Scientist: A phenylalanine on a target strand, ringed by the antibody's heavy-chain loops, marks this site. The target is a CdiI C-terminal domain-containing protein from Komagataeibacter nataicola: MVDIMITGYLLKDIFKSYTRAQIMFDLFFTSEGRMFGEAGYNGSIKIGNFSENFFSNNIFFNARQYQEQWLAAAERVLSNGKSYFLVNVYDPDMANFFTSWPCSVIDGTVYIQNQIIFADQYCLSDILSFQTNLGEIEFIDEDGEKFSTWQTDLHAMQQFRTKMRHLLA

The starting Fv is: VH: EVQLVESGAEVVKPGASVKMSCKASGYRFTKGIFHWIKQTPGQGLEWIGAIRVISGKSSYTQKFKVKATLTSDKSSSTAYMQLSSLTSEDSAVYFCARERRRTHFGMDYWGQGTSVTVSS VL: DIVMTQSPASLTVSLGQRATISCRASKSVSEFYNSFLHWYQQRPGQPPKLLIYLTSNLESGVPARFNGSGSGTDFTLNIHPVEEEDAATYYCQHSMFKPPTFGSGTKLEIK

Predicted structure:
């Protein structure tokens, strides 16, 4: 007899079910592409049941530089409870902004927003070294209106960090 | 209700300086980004610069980098612009405007304008 | 600097008809999430007023007869049906690159 079917179940079936049900945070590129005359990478972010596509130009960062920032950002979430993932980076001498997903950990929950980093407020080296307050998210704006905010947990972030470490090894 | 109230009209001599104010109310001033825009009669709108209140950092076009100085005072919820070494080319209406973070550098509220006349 | 070219410089439109104002940027002002192009209305003797932000979003209190569209370098403001209160100068403005710049304006007259 194979493993006991009543009290045991095939490890493959359990593992498959858990793997599909437990993807709670992911950030990845899917393909190369062009958008508005700029070459770059198509990608997606997944936060719990939420999913959104994005395009990352390759004028200033290549794919590895984005992914290295994502790994560093995940490590920062786990060690400091505040971080941000950069998904579109332009030449800071030309652009007013970068596109980011800042994160804050509150009571074991990871809160994530989609925000603009103002390029004239921070130099790029401070942004890349996390010497900014960008991970200190706020839930309401200056007029009292709520920002869209998504949630995941620290376990999902640990799984994402492990994935990124393997990808970049 | 968000309001931006600018200081009154100025008539000045060439070579003088002028400092105009923009008092804000109805929102959290310290999170604000303020723009200053010049409009001459019959002309379009010309961006001068902006200041971010929380950091005190300002930026300017090359044309105004020496001409204009932007400051703010959190305790009075007021942004300031000083124009120096005035000439007749500086005669214009000067607007302050608030940038709302959701508009990604769109200017959703404007002051009524400060008229500056430089006459010899 | 990004040059914003508006056309026409002026137009006259009959009450109730459609006004169409074009804005062209010398470089794309769009990225995946947003097109950083805004429209302002300025009536005589008044400051500019934000009408439309991020290409197509109406600012609070702006009537639905105003409509913005476009992407990349080419943008359009439509006003339909045109009403008497719409007589004004209209400006486009980009905010993607340093410095933000305005179009030269389009004066709308109602006959």
């Amino acid at each position: 007899m194979v493993d006991i079917m009543i009290t045991g179940y095939l490890l493959k079936d359990i593992f498959k079910s858990y793997t599909r049900a437990q993807i709670m945070f992911d950030l990845f590129f899917t393909s190369e592409g062009r958008m508005f005359g700029e070459a770059g990478y198509n990608g997606s972010i997944k936060i719990g049941n939420f999913s959104e596509n994005f395009f990352s130009n390759n004028i200033f960062f290549n794919a590895r530089q984005y992914q290295e920032q994502w790994l560093a950002a995940a490590e920062r979430v786990l060690s400091n409870g505040k971080s941000y993932f950069l998904v579109n980076v332009y030449d800071p001498d030309m652009a007013n902004f970068f596109t980011s997903w800042p994160c804050s950990v509150i009571d074991g929950t990871v809160y994530i927003q989609n925000q603009i980093i103002f390029a004239d407020q921070y130099c790029l080296s401070d942004i890349l070294s996390f010497q900014t307050n960008l991970g200190e998210i706020e839930f309401i704006d200056e007029d009292g209106e709520k920002f869209s905010t998504w949630q995941t947990d620290l376990h999902a972030m640990q799984q994402f960090r492990t994935k990124m470490r393997h990808l970049l090894a | 209700e968000v309001q931006l109230v600018e200081s009154g009209a100025e008539v000045v001599k060439p070579g003088a300086s002028v400092k105009m104010s923009c008092k804000a109310s109805g929102y959290r001033f310290t999170k604000g980004i303020f723009h200053w825009i010049k409009q001459t009669p019959g002309q379009g709108l010309e961006w001068i610069g902006a200041i971010r209140v929380i950091s005190g950092k300002s930026s300017y076009t090359q044309k105004f980098k020496v001409k204009a100085t932007l400051t703010s005072d959190k305790s009075s919820s007021t942004a300031y612009m000083q124009l120096s070494s005035l000439t007749s080319e500086d005669s214009a209406v000067y607007f302050c405007a608030r940038e709302r973070r959701r508009t990604h550098f769109g200017m959703d509220y404007w002051g009524q304008g400060t008229s500056v006349t430089v006459s010899s | 600097d990004i040059v914003m070219t508006q056309s026409p410089a002026s137009l006259t439109v009959s009450l109730g008809q459609r006004a169409t104002i074009s804005c062209r940027a010398s470089k794309s002002v769009s990225e995946f999430y947003n097109s950083f192009l805004h429209w302002y209305q300025q009536r005589p003797g008044q400051p500019p007023k934000l009408l439309i932000y991020l290409t197509s979003n109406l600012e609070s209190g702006v009537p639905a007869r105003f409509n913005g569209s476009g992407s990349g370098t080419d943008f359009t403001l439509n006003i339909h049906p045109v009403e008497e209160e719409d007589a004004a100068t209209y400006y486009c403005q980009h905010s993607m690159f340093k410095p933000p710049t305005f179009g030269s304006g389009t004066k709308l007259e109602i006959k």

Numbering is sequential along each chain. Antibody residues carry VH or VL, and unlabelled ones are the target's.

Colleague: That phenylalanine is Phe118. Every structure and outcome here is predicted, and none is measured. Each variant is compared with the parent, the best design so far.

Scientist: What does VL Phe97 to Lys do, in CDR-L3?

Colleague: Predicted binding is much weaker. Lysine keeps the backbone hydrogen bond to Asn96 but packs against Met94 instead of Ala95. Neighbouring VL Lys98 loses its bonds to Pro92 and Met94, so the ring may help position the loop.

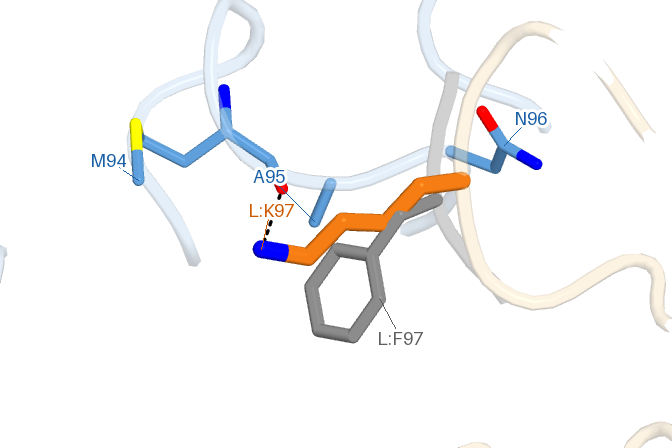
VL Phe97 to Lys near Met94, Ala95 and Asn96, with the old side chain gray, the new orange and target residues blue. Each close-up shows one of several predicted models, with close polar atoms joined by dashes; a bond that most other predictions lack is treated as absent in the text.

Scientist: And VH Tyr27 to Ile, with VL Ser30 to Arg, Glu31 to Phe and Phe32 to Leu?

Colleague: It ranks far worse, with no reliable placement on the target. In the parent, VL Phe32 lies against Met35, Asn53, Phe54 and Phe55. Leucine may fit that partly aromatic patch poorly, but any of the mutations could be responsible.

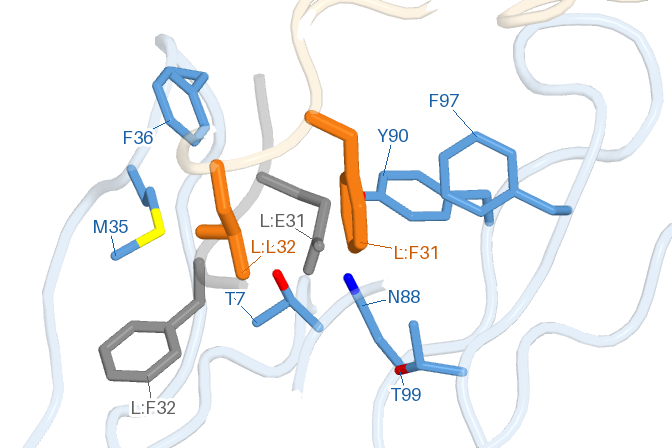
VL Glu31 to Phe and Phe32 to Leu near Met35, Phe36 and Phe97.

Scientist: What about VH Arg28 to Lys, with VL Phe32 to Leu, Phe36 to Ser and Lys98 to Tyr?

Colleague: The modelled interaction gets much weaker, and its geometry is uncertain. Serine cannot supply the ring that VL Phe36 lays on Phe97, and tyrosine lacks the amine VL Lys98 can offer to backbone oxygens.

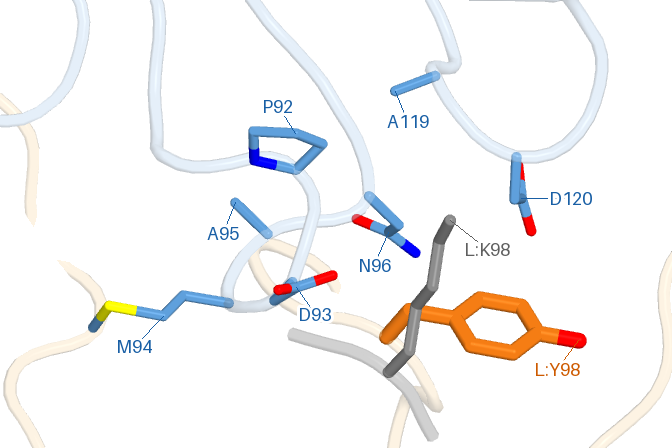
VL Lys98 to Tyr near Pro92, Met94 and Asn96.

Scientist: Take VH Arg52 to Ser and Ser55 to Tyr, with VL Phe32 to Ile and Tyr33 to Ser.

Colleague: Predicted binding is weaker. VH Tyr55 reaches Tyr122 and Asn133, and VL Ile32 keeps its patch. But VH Ser52 loses Phe118 and the Asp120 salt bridge, while VL Ser33 gives up packing on Glu52, Phe54 and Thr99. Both serines are probably too short.

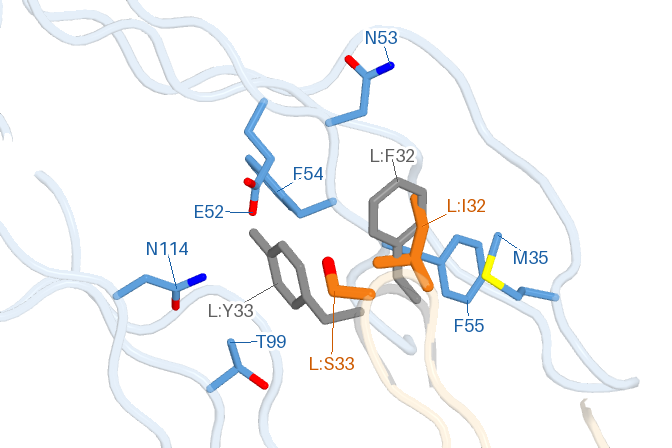
VL Phe32 to Ile and Tyr33 to Ser near Met35, Glu52 and Phe54.

Scientist: How about VH Lys31 to Asn, Ile33 to Val and Arg102 to Glu, with VL Glu31 to Val?

Colleague: That is predicted to be very harmful, leaving no trustworthy arrangement. The parent pairs VH Lys31 with Glu138 and VH Arg102 with Asp141. Removing one positive charge and reversing the other plausibly clashes with this acidic loop.

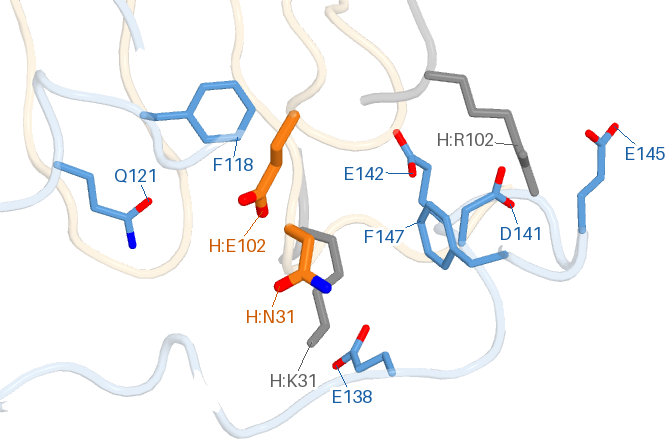
VH Arg102 to Glu and Lys31 to Asn, overlaid on the parent's pose, near Glu138 and Asp141.

Scientist: And VH Ile33 to Met, Arg52 to Ile and Ser55 to Pro, with VL Ser30 to Thr?

Colleague: This ranks far worse, without a dependable bound model. VH Ile33 and Arg52 both cover Phe118 in the parent. Isoleucine cannot pair with Asp120, and proline may distort CDR-H2.

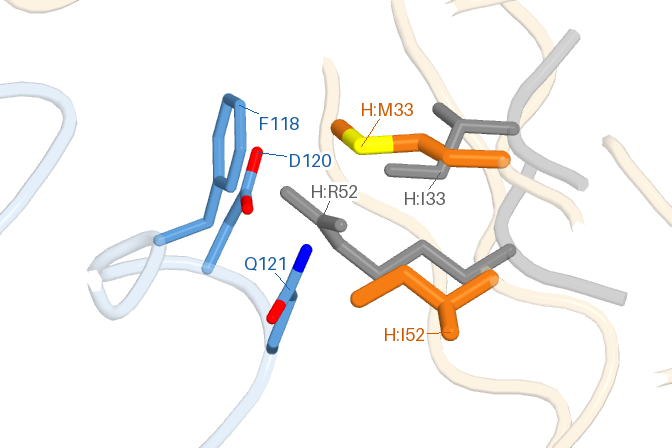
VH Arg52 to Ile and Ile33 to Met near Phe118, Asp120 and Gln121.

Scientist: What does VH His104 to Asp do alone, in CDR-H3?

Colleague: The modelled interaction gets weaker. Histidine packs against Ile116, whereas aspartate finds no lasting partner, and VH Arg101 slips off Phe147. Lost packing is the likely cost in this parent.

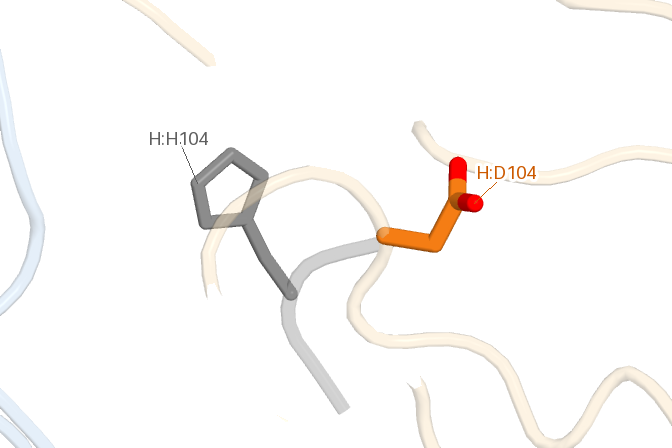
VH His104 to Asp, with the parent overlaid on the new pose and no target residue close enough to draw.

Scientist: Consider VH Tyr27 to His and Lys31 to His, with VL Ser30 to Met and Lys98 to Thr.

Colleague: Predicted binding is far weaker, and the placement is unresolved. Mostly neutral histidine is a poor substitute in the Glu138 salt bridge, and threonine probably cannot reach the Pro92 backbone as VL Lys98 does.

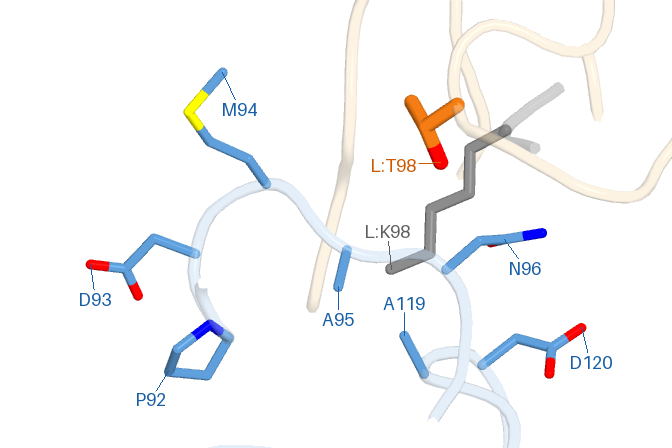
VL Lys98 to Thr near Pro92, Met94 and Asn96.

Scientist: What of VH Arg102 to Pro and Phe105 to Tyr, with VL Ser30 to Pro and Phe36 to Tyr?

Colleague: The set is predicted to be very harmful, and no convincing complex emerges. Proline cannot reproduce the bonds from VH Arg102 to Asp141 and the Glu145 and Lys146 backbone. It may also bend the loop that holds VH Phe105 against Phe118.

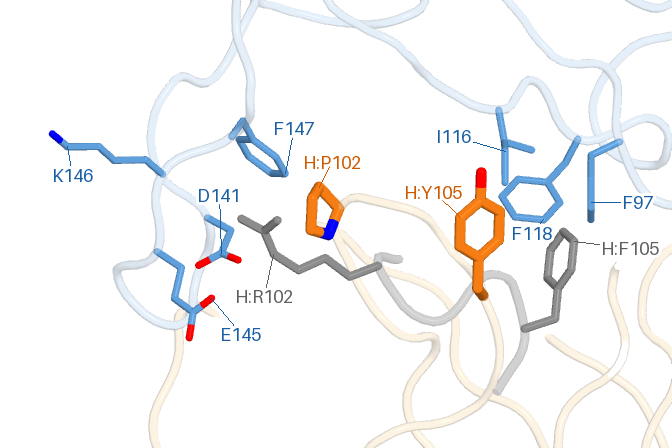
VH Arg102 to Pro and Phe105 to Tyr near Phe118, Asp141 and Phe147.

Scientist: And VH Arg52 to Tyr and Arg101 to Ile, with VL Phe32 to His and Phe36 to Tyr?

Colleague: Predicted binding is stronger, and this becomes the parent. VH Tyr52 and Ile101 both pack against Phe118, giving up the arginines' salt bridges. VL His32 stays on its patch and adds a hydrogen bond to the Asn53 backbone, while VL Tyr36 still touches Phe97. Better cover of Phe118 may contribute, but no mutation is isolated.

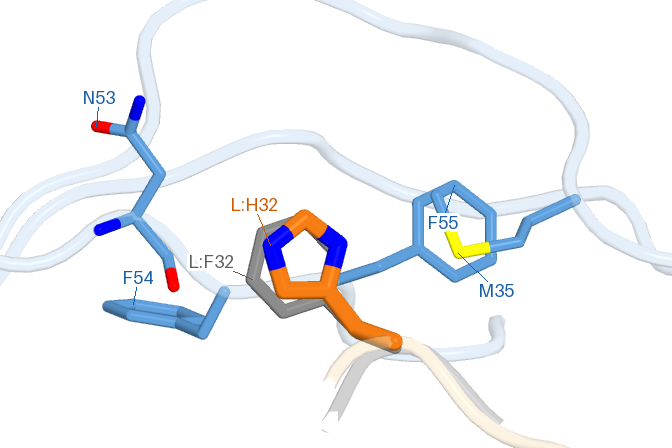
VL Phe32 to His near Met35, Asn53, Phe54 and Phe55.

Scientist: What about VH Tyr52 to Arg and Ile54 to Gly, with VL His32 to Phe and Tyr36 to Phe?

Colleague: It ranks worse. VH Arg52 holds Gln121 but not Phe118 or Asp120, and VL Phe32 has no side-chain donor for the Asn53 backbone. Glycine may also loosen CDR-H2.

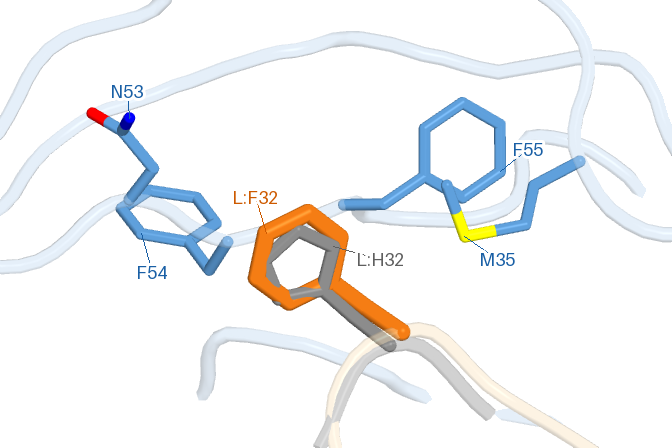
VL His32 to Phe near Met35, Asn53, Phe54 and Phe55.

Scientist: Take VH Tyr27 to Asn and Ser59 to Tyr, with VL Tyr33 to Phe and Ser95 to Pro.

Colleague: The modelled interaction gets weaker. VH Asn27 leaves Glu142, VH Tyr59 loses serine's hydrogen bond to Asp120, and VL Phe33 loses tyrosine's bond to Asn53. VL Pro95 keeps the backbone bond to Asn96. Those hydroxyl bonds may matter, since packing largely survives at both positions.

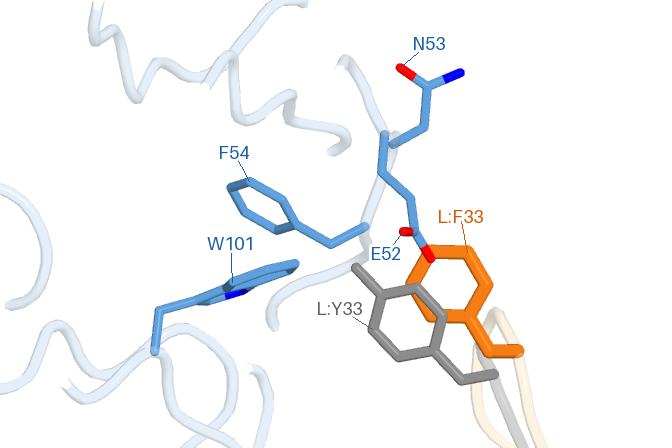
VL Tyr33 to Phe near Glu52, Asn53 and Phe54.

Scientist: How about VH Ile101 to Asn and Arg102 to Gln, with VL Ser95 to Thr and Phe97 to Leu?

Colleague: Predicted binding is much weaker, with no settled orientation. Polar asparagine probably suits Phe118 less than isoleucine, and glutamine may not reach Gln113 and Gln115 as VH Arg102 now does.

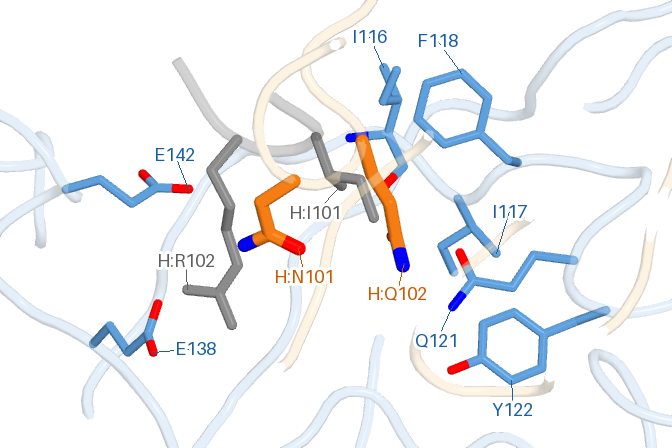
VH Arg102 to Gln and Ile101 to Asn, overlaid on the parent's pose, near Ile116, Phe118 and Glu138.

Scientist: What does VH His104 to Asp do in this parent?

Colleague: Here it is predicted to be helpful, and it is carried forward. The histidine has already lost Ile116, so replacing it presumably costs little. Aspartate touches Phe97, VH Arg102 gains a backbone bond with Ile116, and VH Glu99 replaces VH Ile101 against Phe118. The benefit may come from the loop resettling, which would make it dependent on the surrounding sequence.

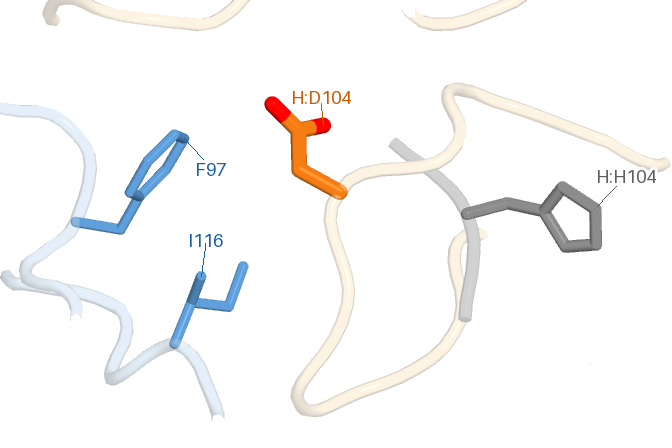
VH His104 to Asp, with the parent overlaid on the new pose, near Phe97 and Ile116.

Scientist: And VH Tyr27 to Arg, Lys31 to Asn and Arg102 to Leu, with VL Tyr53 to Gly in the framework?

Colleague: That ranks far worse. The antibody shifts, and none of the new residues keeps a stable contact. VH Lys31 and Arg102 both pair with Glu138 in the parent, so neutral replacements may release that anchor.

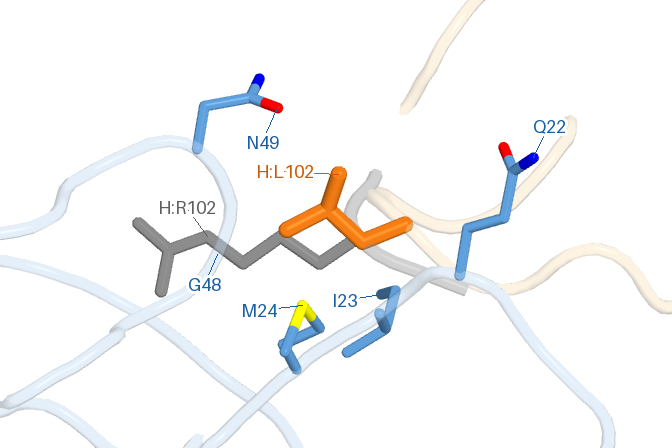
VH Arg102 to Leu, with the parent overlaid on the new pose, near Gln22, Ile23 and Met24.

Scientist: Consider VH Arg28 to Thr, Lys57 to Arg and Thr103 to Tyr, with VL Pro100 to Leu.

Colleague: The modelled interaction gets stronger, making this the parent. Where threonine only grazes Ile116, VH Tyr103 packs against Tyr9, Gln115 and Phe147 and hydrogen-bonds to Gln115. VH Arg57 extends beyond Gln121 to Tyr122 and the Asp120 backbone. VL Leu100 reaches Asn96, while VH Thr28 stays clear of the target. The larger side chains probably fill unused space.

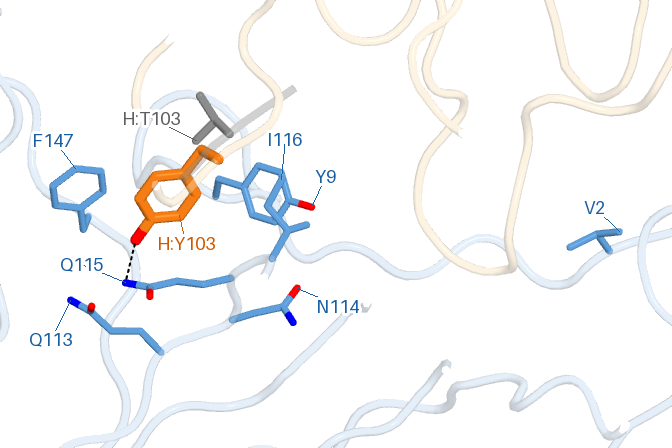
VH Thr103 to Tyr near Tyr9, Gln115 and Phe147.

Scientist: What about VH Arg57 to Lys and Tyr103 to Thr, with VL His32 to Phe and Tyr36 to Phe?

Colleague: Predicted binding is weaker, so the parent stays. VH Lys57 forms a salt bridge with Asp120 but leaves Gln121 and Tyr122, and VH Thr103 keeps only Phe147. VL Phe32 loses the Asn53 bond. Added packing by both VL phenylalanines apparently does not compensate.

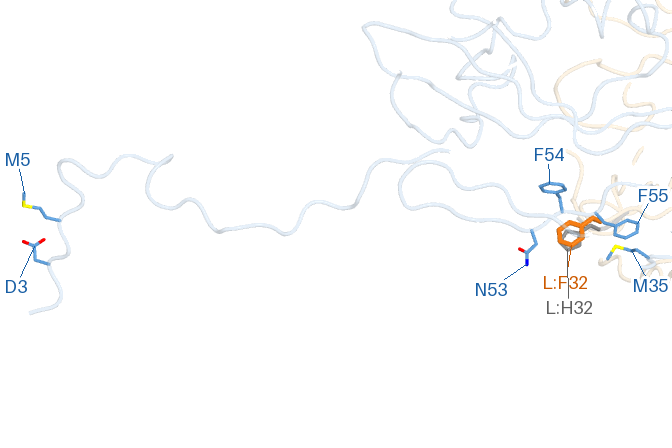
VL His32 to Phe near Met35, Asn53, Phe54 and Phe55.

Scientist: Which design comes out best overall?

Colleague: That parent, which ranks far better than the start and has a confidently modelled interface. It carries VH Thr28, Tyr52, Arg57, Ile101, Tyr103 and Asp104, with VL His32, Tyr36 and Leu100: VH: EVQLVESGAEVVKPGASVKMSCKASGYTFTKGIFHWIKQTPGQGLEWIGAIYVISGRSSYTQKFKVKATLTSDKSSSTAYMQLSSLTSEDSAVYFCARERIRYDFGMDYWGQGTSVTVSS VL: DIVMTQSPASLTVSLGQRATISCRASKSVSEHYNSYLHWYQQRPGQPPKLLIYLTSNLESGVPARFNGSGSGTDFTLNIHPVEEEDAATYYCQHSMFKPLTFGSGTKLEIK

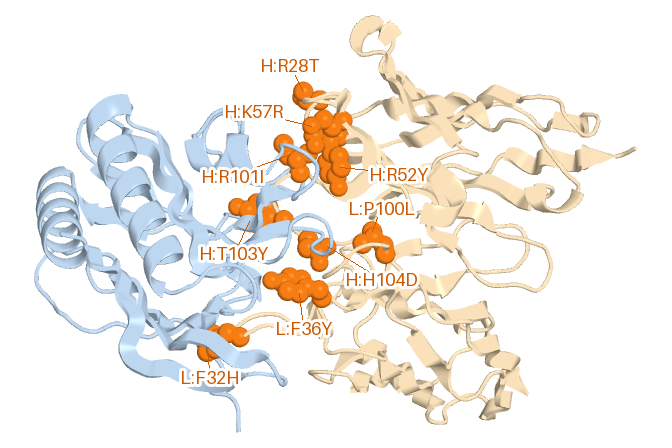
The final complex, with the target pale blue, the antibody pale orange and side chains that differ from the start as orange spheres.

Scientist: So what does this target want from a binder?

Colleague: The predictions favor rings that also carry a polar group: VH Tyr52 by Phe118 and Asp120, VH Tyr103 by Tyr9 and Gln115, and VL His32 and Tyr33 along Glu52 to Phe54. They favor positive residues at VH 31, 98 and 100 facing the acidic loop from Glu138 to Glu142, and far-reaching arginines at VH 57 and 102. CDR-L3 should keep its backbone bonds to Met94 and Asn96, supported by VL Phe97 and Lys98.

They disfavor shortening those side chains, removing VH Arg102's charge, or putting lysine at VL 97. Most of this evidence comes from grouped mutations, so individual credit is uncertain, and aspartate at VH 104 is favored only with the remodelled loops.